The starting design is a 90-residue minibinder that rests two helices and two stretches of loop against its target, a sulfatase-modifying factor enzyme-like domain-containing protein from Pseudomonadota. Nothing here has been tested at the bench: the structures and all effects on binding are computed.

The target: MPDQRGNSAVMLGLLCLAMAMSRPALAEMQPVGGFEIDRTEVTVGAFRQFVTATGTVTAAERRGGGEVYEAGWTRKPGWTWQAPFGVPAGDDEPAVHVTYAEAEAYCRWAGKRLPTDAEWLEAAYTERRASPPSPFETGRTYLYPTGATPNGANCLGDCGPTPAIDHTSRLTRGIGHAPAGSTKPGVNGLYDMGANAWEWVDGDLGGGQKITRGGSWWYGAVQMHRDHTAGKPPETAVVYIGFRCARSR

The starting binder: SLAEELKEKLEELRERLKEVETKEELKEVYKEFREVVKEMKENGIEPLNLGNPQFQNEFQKQIQRLFPKHPPGFDPDQIDDKNEDKVFGN

In silico complex, binder last:
Amino acid sequence: MPDQRGNSAVMLGLLCLAMAMSRPALAEMQPVGGFEIDRTEVTVGAFRQFVTATGTVTAAERRGGGEVYEAGWTRKPGWTWQAPFGVPAGDDEPAVHVTYAEAEAYCRWAGKRLPTDAEWLEAAYTERRASPPSPFETGRTYLYPTGATPNGANCLGDCGPTPAIDHTSRLTRGIGHAPAGSTKPGVNGLYDMGANAWEWVDGDLGGGQKITRGGSWWYGAVQMHRDHTAGKPPETAVVYIGFRCARSR
Amino acid sequence: SLAEELKEKLEELRERLKEVETKEELKEVYKEFREVVKEMKENGIEPLNLGNPQFQNEFQKQIQRLFPKHPPGFDPDQIDDKNEDKVFGN
């Protein structure tokens, strides 16, 4: 009876499992119609895997910091994807201060792509699950990713009586992003399609700009509305724009 | 301290925003806001921590009320030196 061989195989198997269990987590995807989309915004932890694997130095890092709007655009030294307000972010916070090209490159590295504008809009506003939980109804199109109202999103201060974070008391600090999966899931079970961070999508706004969708905690409920359309030059790296990936079925 | 003075000024400007009645008043409040933020930056005072996003959110509400021809979702970060006159209707 090869007990020594069996014990050696068990130890090797445990070592393999431990190494496999240490792999970085990627966002789970939600099927929506003919495509899949990340259930959350791409996180700092997930983006770090891409940076580590590829050796990417982001444009915000090369420029000496990303930007914020404060009565004009201001570059902030040390504001980067891993320190959005100049202070290290949690690994589950959205990766921001990324350009369109960097978001696209991450999604490609992950075996994915950026969602098209039409895909992002369908995923955020039109419920496709066969048996969605209340209050969502299959085939309905909603005004907000949170449903009929913006209530519960991580937006600045007009996302209803029970906002995800009460920003009215946060006058002394710049950390406002919610961790992935910590808000109420919305249409199609997706997190933070409304607010938290604006999201790059594959779509042209005109004038050399790429479309951004969803709004952020920096803005109110208006930016979450289905009819809101915005964009930025693709080289923009700012504290309130991140992304999520999609994949064709 | 200067930081406390500038915080109070920004809070006053935010309260004035709620009471503006004309496009000209809105433009003037925005101009004063720019001056406060500029002074903060020249003195190493971080505007984010002193209510900058809250001012911009209130400003957006007043822009939509006073300039109803702007599409829903006009964003304050679309204002820069090149387009200020267009935004305020000059």
């Amino acid at each position: 009876m090869p007990d020594q061989r069996g014990n050696s195989a068990v130890m090797l198997g445990l070592l393999c499992l431990a190494m496999a269990m240490s792999r970085p987590a990627l966002a789970e995807m939600q099927p929506v119609g003919g495509f899949e989309i990340d259930r959350t915004e791409v996180t700092v932890g997930a983006f770090r895997q891409f940076v580590t694997a590829t050796g990417t130095v982001t444009a915000a890092e090369r420029r000496g910091g990303g930007e914020v709007y404060e009565a004009g655009w201001t570059r902030k030294p040390g504001w980067t994807w891993q320190a959005p307000f100049g202070v290290p972010a949690g690994d589950d916070e959205p990766a921001v201060h990324v350009t369109y090209a960097e978001a696209e490159a991450y999604c490609r590295w992950a075996g994915k792509r950026l969602p098209t504008d039409a895909e992002w809009l369908e995923a955020a506003y039109t419920e496709r699950r066969a048996s969605p939980p209340s209050p969502f109804e299959t085939g309905r199109t909603y005004l907000y990713p949170t449903g009929a109202t913006p209530n519960g999103a991580n937006c600045l201060g007009d996302c209803g009586p029970t906002p995800a974070i009460d920003h009215t008391s946060r006058l002394t600090r710049g950390i406002g992003h919610a961790p992935a999966g910590s808000t109420k899931p919305g249409v199609n079970g997706l997190y933070d399609m409304g607010a938290n961070a604006w999201e790059w999508v594959d779509g042209d706004l005109g004038g050399g700009q790429k479309i951004t969708r969803g709004g952020s905690w920096w803005y109110g409920a208006v930016q979450m509305h289905r009819d809101h359309t915005a964009g930025k030059p693709p080289e923009t790296a700012v504290v309130y724009i991140g992304f999520r990936c999609a994949r064709s079925r | 301290s200067l930081a406390e003075e500038l915080k109070e000024k920004l809070e006053e400007l935010r309260e004035r925003l709620k009471e503006v009645e004309t496009k000209e008043e809105l433009k003037e409040v925005y101009k004063e806001f720019r001056e406060v933020v500029k002074e903060m930056k020249e003195n190493g005072i971080e505007p984010l921590n002193l209510g900058n996003p809250q001012f911009q959110n209130e400003f957006q509400k007043q822009i939509q009320r006073l300039f109803p021809k702007h599409p829903p979702g006009f964003d304050p970060d679309q204002i820069d030196d090149k387009n200020e006159d267009k935004v305020f209707g000059n």

The binder's second helix lies along the target's Tyr69, Glu70, Ala71 and Thr74. The loop that follows puts Leu48 against the target's Phe85, Trp217 and Trp218, and the third helix leans on the target's Leu156. Further along, the binder's Asp75 and Asp77 reach into a patch of polar and aromatic side chains. Each mutant below is compared with the template, meaning the best design so far.

With binder lysine 41 changed to aspartate, binding probably deteriorates sharply. The lysine hydrogen-bonds to the target's Thr74, while the mutant has no reliably predicted pose. One plausible cause is the negative charge arriving near the target's Glu70.

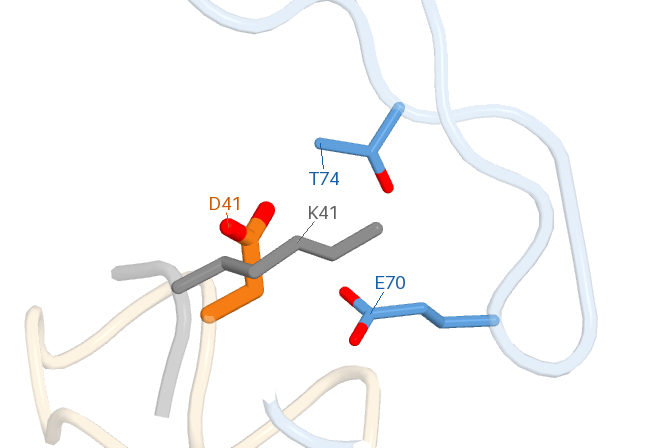
Lysine 41 to aspartate near the target's Glu70 and Thr74, with the old side chain gray, the new one orange and target residues blue. Only one of the repeated predictions is pictured each time, with dashes for its possible hydrogen bonds; a bond that most other predictions lack is treated as absent in the text.

The predicted effect of glutamate 46 to glycine is a large reduction in binding. The glutamate forms a salt bridge with the target's Lys76, despite sitting near the like-charged Glu70. Glycine cannot make that bridge and tends to loosen a loop, and either may be why no convincing pose emerges.

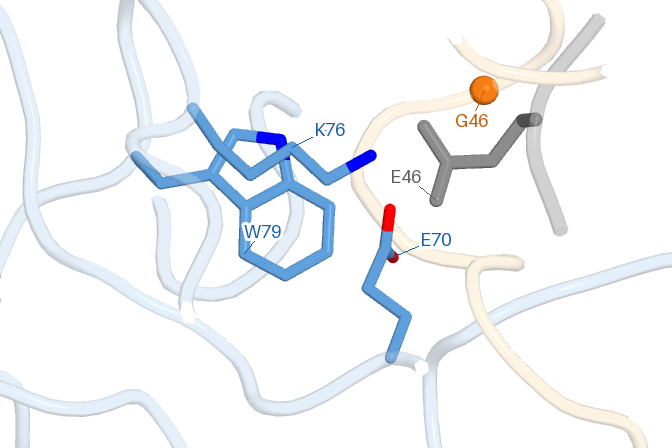
Glutamate 46 to glycine, laid onto the earlier pose, with the target's Glu70, Lys76 and Trp79.

Asparagine 52 to proline is likely a major setback. The asparagine, in the binder's third helix, rests against the target's Glu70, and the mutant cannot be placed with confidence. Proline restricts the backbone and lacks asparagine's polar amide, so this spot may need a small polar residue.

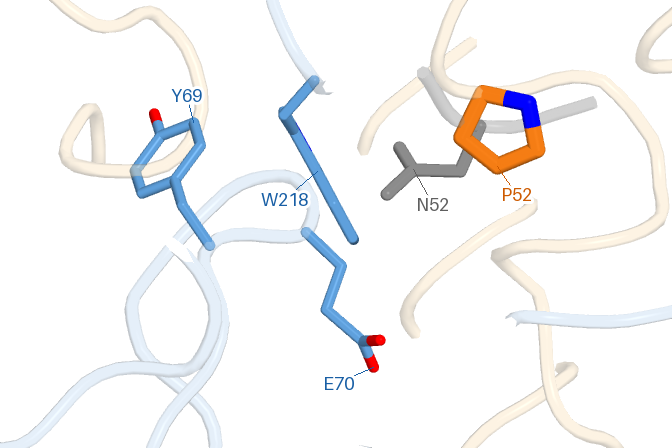
Asparagine 52 to proline, laid onto the earlier pose, with the target's Tyr69, Glu70 and Trp218.

Changing aspartate 77 to tryptophan likely makes a far poorer binder. The aspartate nestles against the target's Tyr69 and Trp73, hydrogen-bonds to Tyr219 and Tyr240, and pairs with Lys232. A bulky, uncharged ring cannot reproduce that network, which probably explains why the mutant's pose is uncertain.

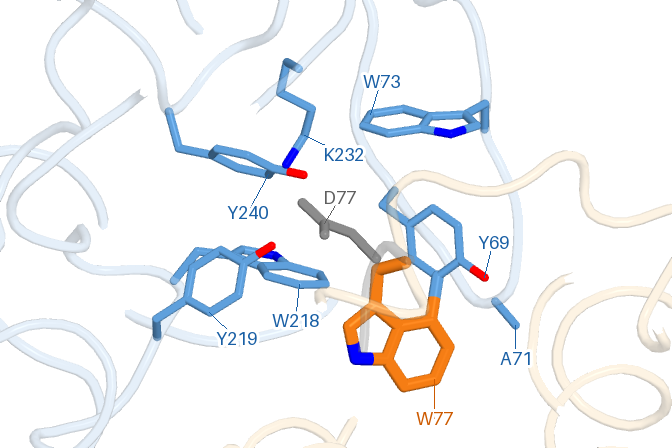
Aspartate 77 to tryptophan among target residues including Tyr69, Trp73, Tyr219, Lys232 and Tyr240.

The binder with phenylalanine 33 changed to tryptophan is predicted to be stronger than the template. Both rings lie against the target's Ala71, and the binder's Asp77 gains a backbone hydrogen bond to the target's Trp73. Alanine's tiny side chain may leave room for the larger ring to seat the binder better. This mutant becomes the template.

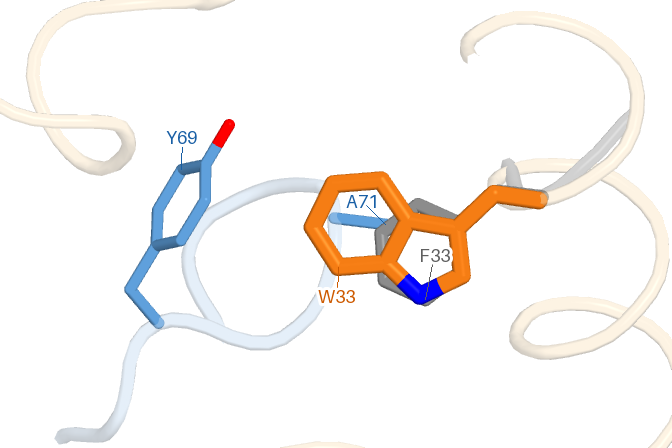
Phenylalanine 33 to tryptophan beside the target's Tyr69 and Ala71.

With leucine 48 changed to histidine, binding probably stays about the same. Histidine keeps the target's Phe85 and Trp218 as neighbors but trades Ile175 and Trp217 for Trp79. This aromatic patch seems to accept a flat ring about as readily as a branched hydrocarbon. The template keeps leucine.

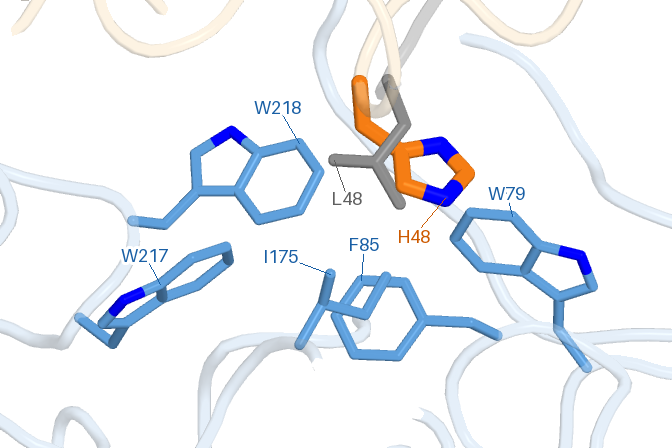
Leucine 48 to histidine with the target's Trp79, Phe85, Ile175, Trp217 and Trp218.

For valine 37 to tyrosine, the expected effect is a steep drop in binding. Valine sits against the target's Glu70 and Ala71. Tyrosine keeps those contacts and adds hydrogen bonds to Glu70 and Thr74, but the binder's Lys41 loses its own bond to Thr74. The big ring may crowd a space sized for valine, a reminder that extra contacts need not mean a better fit.

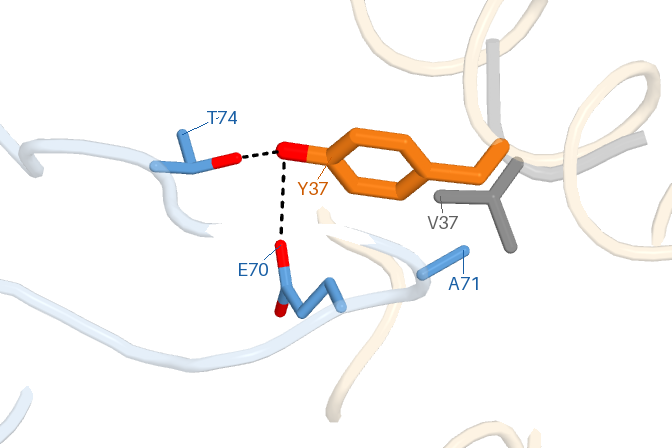
Valine 37 to tyrosine against the target's Glu70, Ala71 and Thr74.

Asparagine 57 to aspartate is likely a wash, and is not kept. Either side chain touches the target's Leu156 and hydrogen-bonds to the backbone of Gly220. The new charge lies near the target's Asp158, but the preserved contacts apparently matter more.

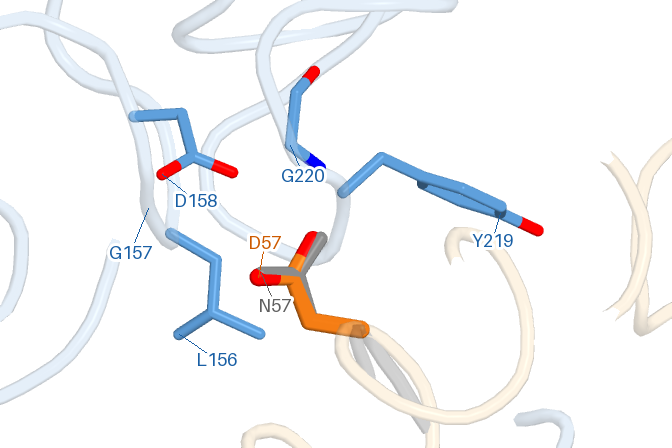
Asparagine 57 to aspartate near the target's Leu156, Asp158 and Gly220.

Changing proline 76 to valine likely yields a better binder. The backbone hydrogen bond to the target's Tyr69 survives, and the side chain's contact moves from Tyr219 to Tyr69 itself. Elsewhere, the binder's Leu48 lets go of the target's Ile175, and its Pro53 of Leu156. Valine's branched surface against the tyrosine may outweigh those losses. The mutation joins Trp33 in the template.

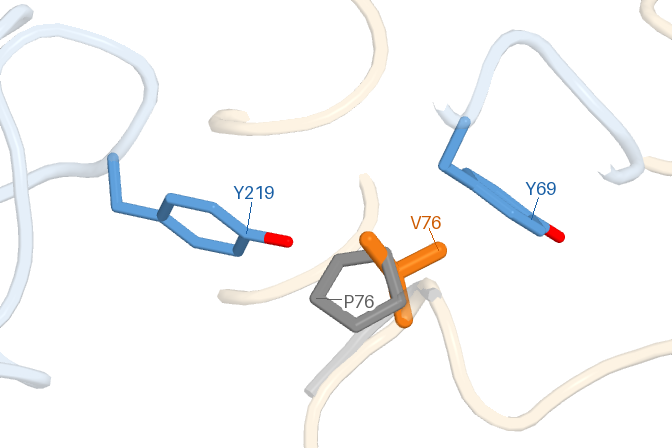
Proline 76 to valine with the target's Tyr69 and Tyr219.

The binder with proline 47 changed to glutamate is predicted to be much weaker. Proline rests on the target's Glu70, whereas glutamate only grazes Arg170 in a shifted pose. Some contacts form elsewhere, but the binder's Leu48 leaves the target's Phe85 and Trp218, and its Val37 leaves Ala71. Charge repulsion from Glu70 and a less rigid loop could both contribute.

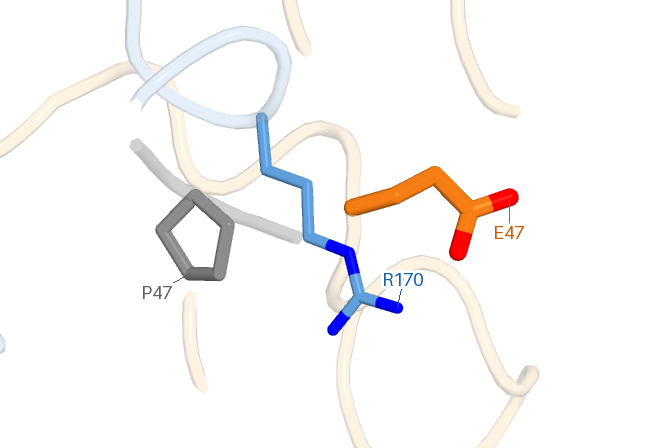
Proline 47 to glutamate near the target's Arg170, with the old binder laid onto the new pose.

With asparagine 52 changed to phenylalanine, binding probably falls a long way. In the current template, the asparagine just brushes the target's Glu70. Phenylalanine instead meets Val222 as the pose shifts, and the binder's Asn57 loses the target's Leu156. Together with the proline result, this suggests that even a lightly touching position can be particular about shape and polarity.

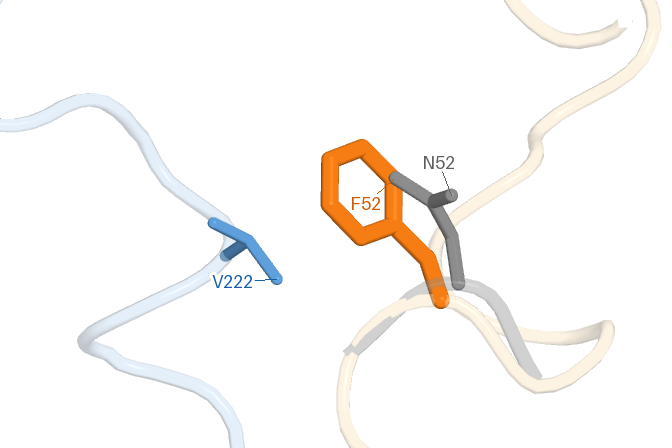
Asparagine 52 to phenylalanine beside the target's Val222, with the old binder laid onto the new pose.

The predicted effect of phenylalanine 59 to leucine is an improvement. Neither residue makes lasting contact with the target, yet other binder residues gain: Lys41 hydrogen-bonds to the backbone of the target's Glu70, Pro53 returns to Leu156, and Gln60 hydrogen-bonds to Gln223. The smaller side chain may let the binder's helices settle differently. Leu59 is carried into the template.

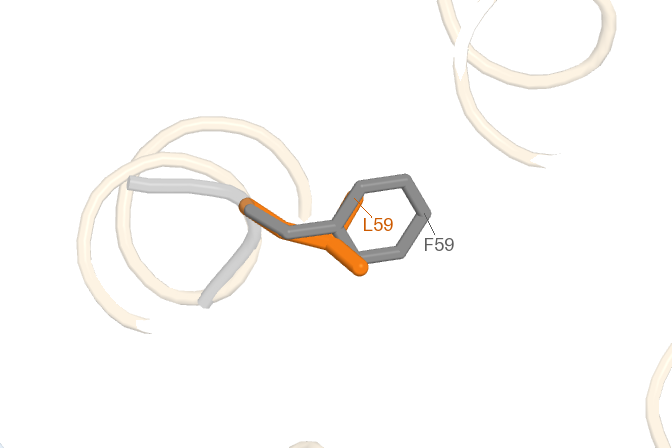
Phenylalanine 59 to leucine, with no target residue close enough to be drawn.

Glutamine 54 to leucine likely makes little difference. Both residues lean on the target's Leu156, while the binder's Val76 side chain loses touch with the target's Tyr69. Pairing leucine with leucine brings no apparent net benefit, so glutamine stays.

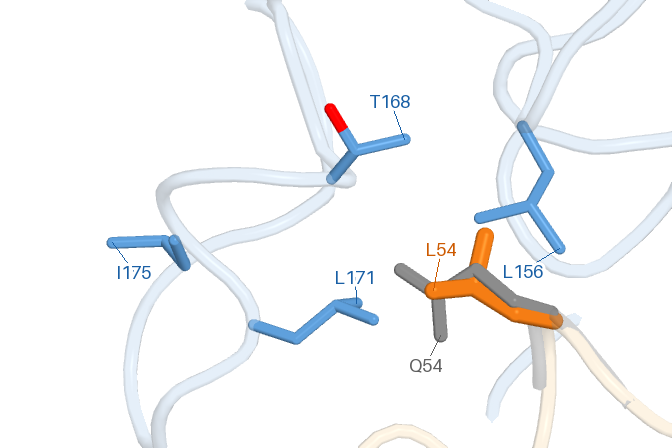
Glutamine 54 to leucine with the target's Leu156, Thr168, Leu171 and Ile175.

Changing glutamine 56 to leucine likely leaves the binder on par with the template. Leucine keeps the contact with the target's Tyr69 and adds Trp218, and the binder's Trp33 and Asn52 gain contacts with the target's Glu70. However, the binder's Lys41 loses its bond to that glutamate's backbone, and its Val76 side chain slips off Tyr69. The gains and losses may cancel, and the template is unchanged.

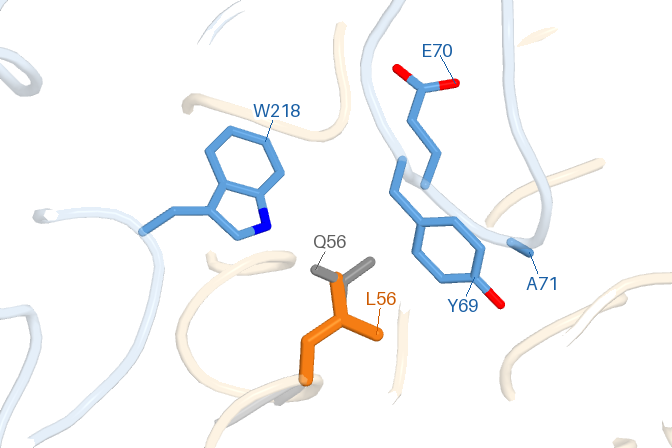
Glutamine 56 to leucine with the target's Tyr69, Glu70, Ala71 and Trp218.

The binder with glutamate 46 changed to aspartate is predicted to be comparable to the template. The shorter acid still pairs with the target's Lys76 and still sits near Glu70, though the binder's Gln60 loses its bond to the target's Gln223. Set beside the glycine mutant, this suggests that the charge matters more than its reach. Glutamate is retained.

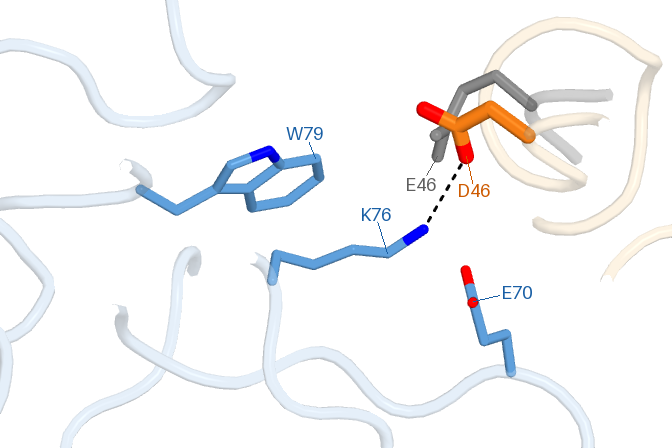
Glutamate 46 to aspartate with the target's Glu70, Lys76 and Trp79.

With lysine 41 changed to leucine, binding probably holds steady. The hydrogen bonds to the target's Thr74 and Glu70 backbone disappear, and leucine only skims those residues and the target's Lys76. The bonds therefore look dispensable, which points to added negative charge as the trouble with aspartate here. The template keeps lysine.

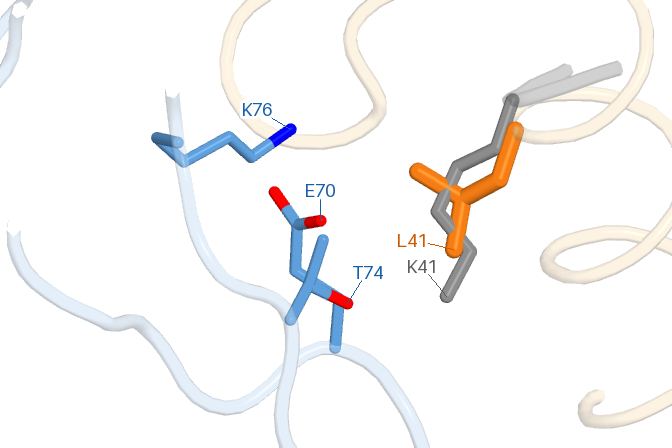
Lysine 41 to leucine near the target's Glu70, Thr74 and Lys76.

For valine 76 to alanine, the expected effect is a reduction in binding. Alanine keeps the backbone hydrogen bond to the target's Tyr69 but gives up the side-chain contact. The binder's Lys41, Gln60 and Lys61 also lose polar links to the target's Glu70, Gln223 and Asp158, respectively. Valine's bulk may help hold the wider interface in place, and it stays.

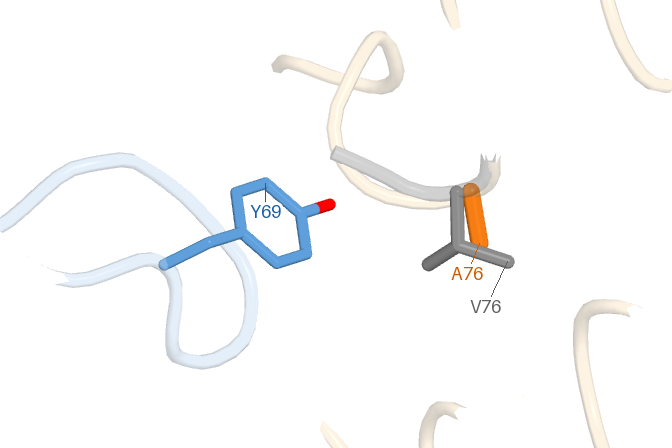
Valine 76 to alanine beside the target's Tyr69.

Aspartate 75 to tyrosine is likely a setback. The aspartate hydrogen-bonds to the target's Gln223 and His228. Tyrosine replaces those bonds with packing against Trp198, Tyr219, His228 and Ala230, and the binder's Gln60 also loses the target's Gln223. The added surface does not seem to repay the lost polar pairing, so the mutation is dropped.

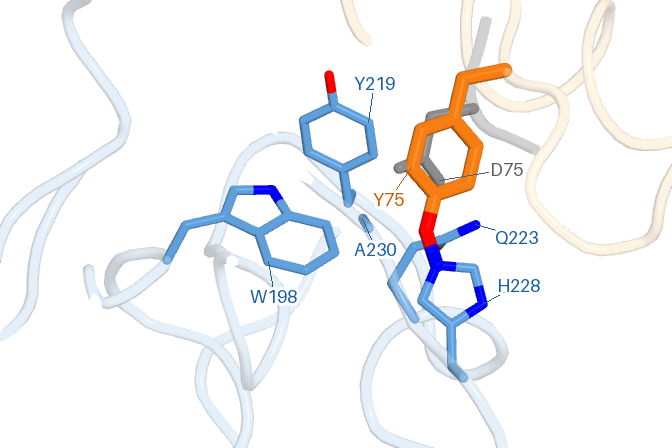
Aspartate 75 to tyrosine among the target's Trp198, Tyr219, Gln223, His228 and Ala230.

The best design carries phenylalanine 33 to tryptophan, proline 76 to valine and phenylalanine 59 to leucine. It is predicted to bind far better than the starting design, with a confidently modelled interface.

Its sequence: SLAEELKEKLEELRERLKEVETKEELKEVYKEWREVVKEMKENGIEPLNLGNPQFQNELQKQIQRLFPKHPPGFDVDQIDDKNEDKVFGN

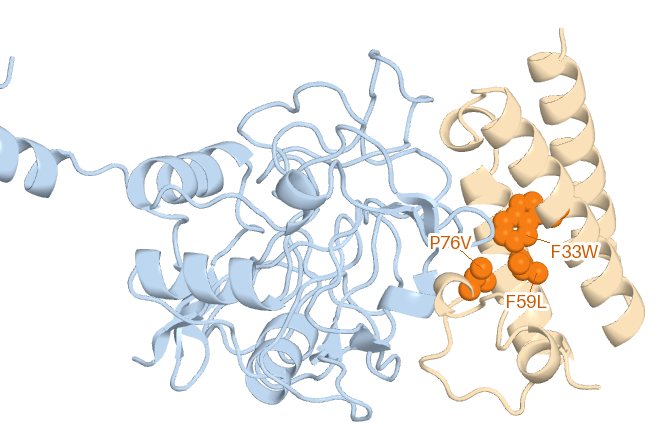
The final complex, with the target pale blue, the binder pale orange and the side chains that differ from the start shown as orange spheres.

Against this target, the predictions favor a binder anchored by small acidic side chains at positions 75 and 77, the first bonding to the target's Gln223 and His228, the second to Tyr219, Tyr240 and Lys232. Between them, valine suits position 76, which grips the target's Tyr69 through both backbone and side chain. Along the target's Glu70 and Ala71, the preferred binder residues are a large aromatic at 33, a compact hydrophobic residue at 37, proline at 47 and asparagine at 52. Position 46 wants an acid of either length facing the target's Lys76, and 48 takes leucine or histidine against the aromatic patch. Leucine is favored at 59, probably for how it shapes the binder itself.

The changes predicted to hurt are new negative charge at 41 or 47, glycine at 46, proline at 52, shrinking 76 to alanine, and bulky rings at 37, 52, 75 or 77, even where such a ring makes new contacts.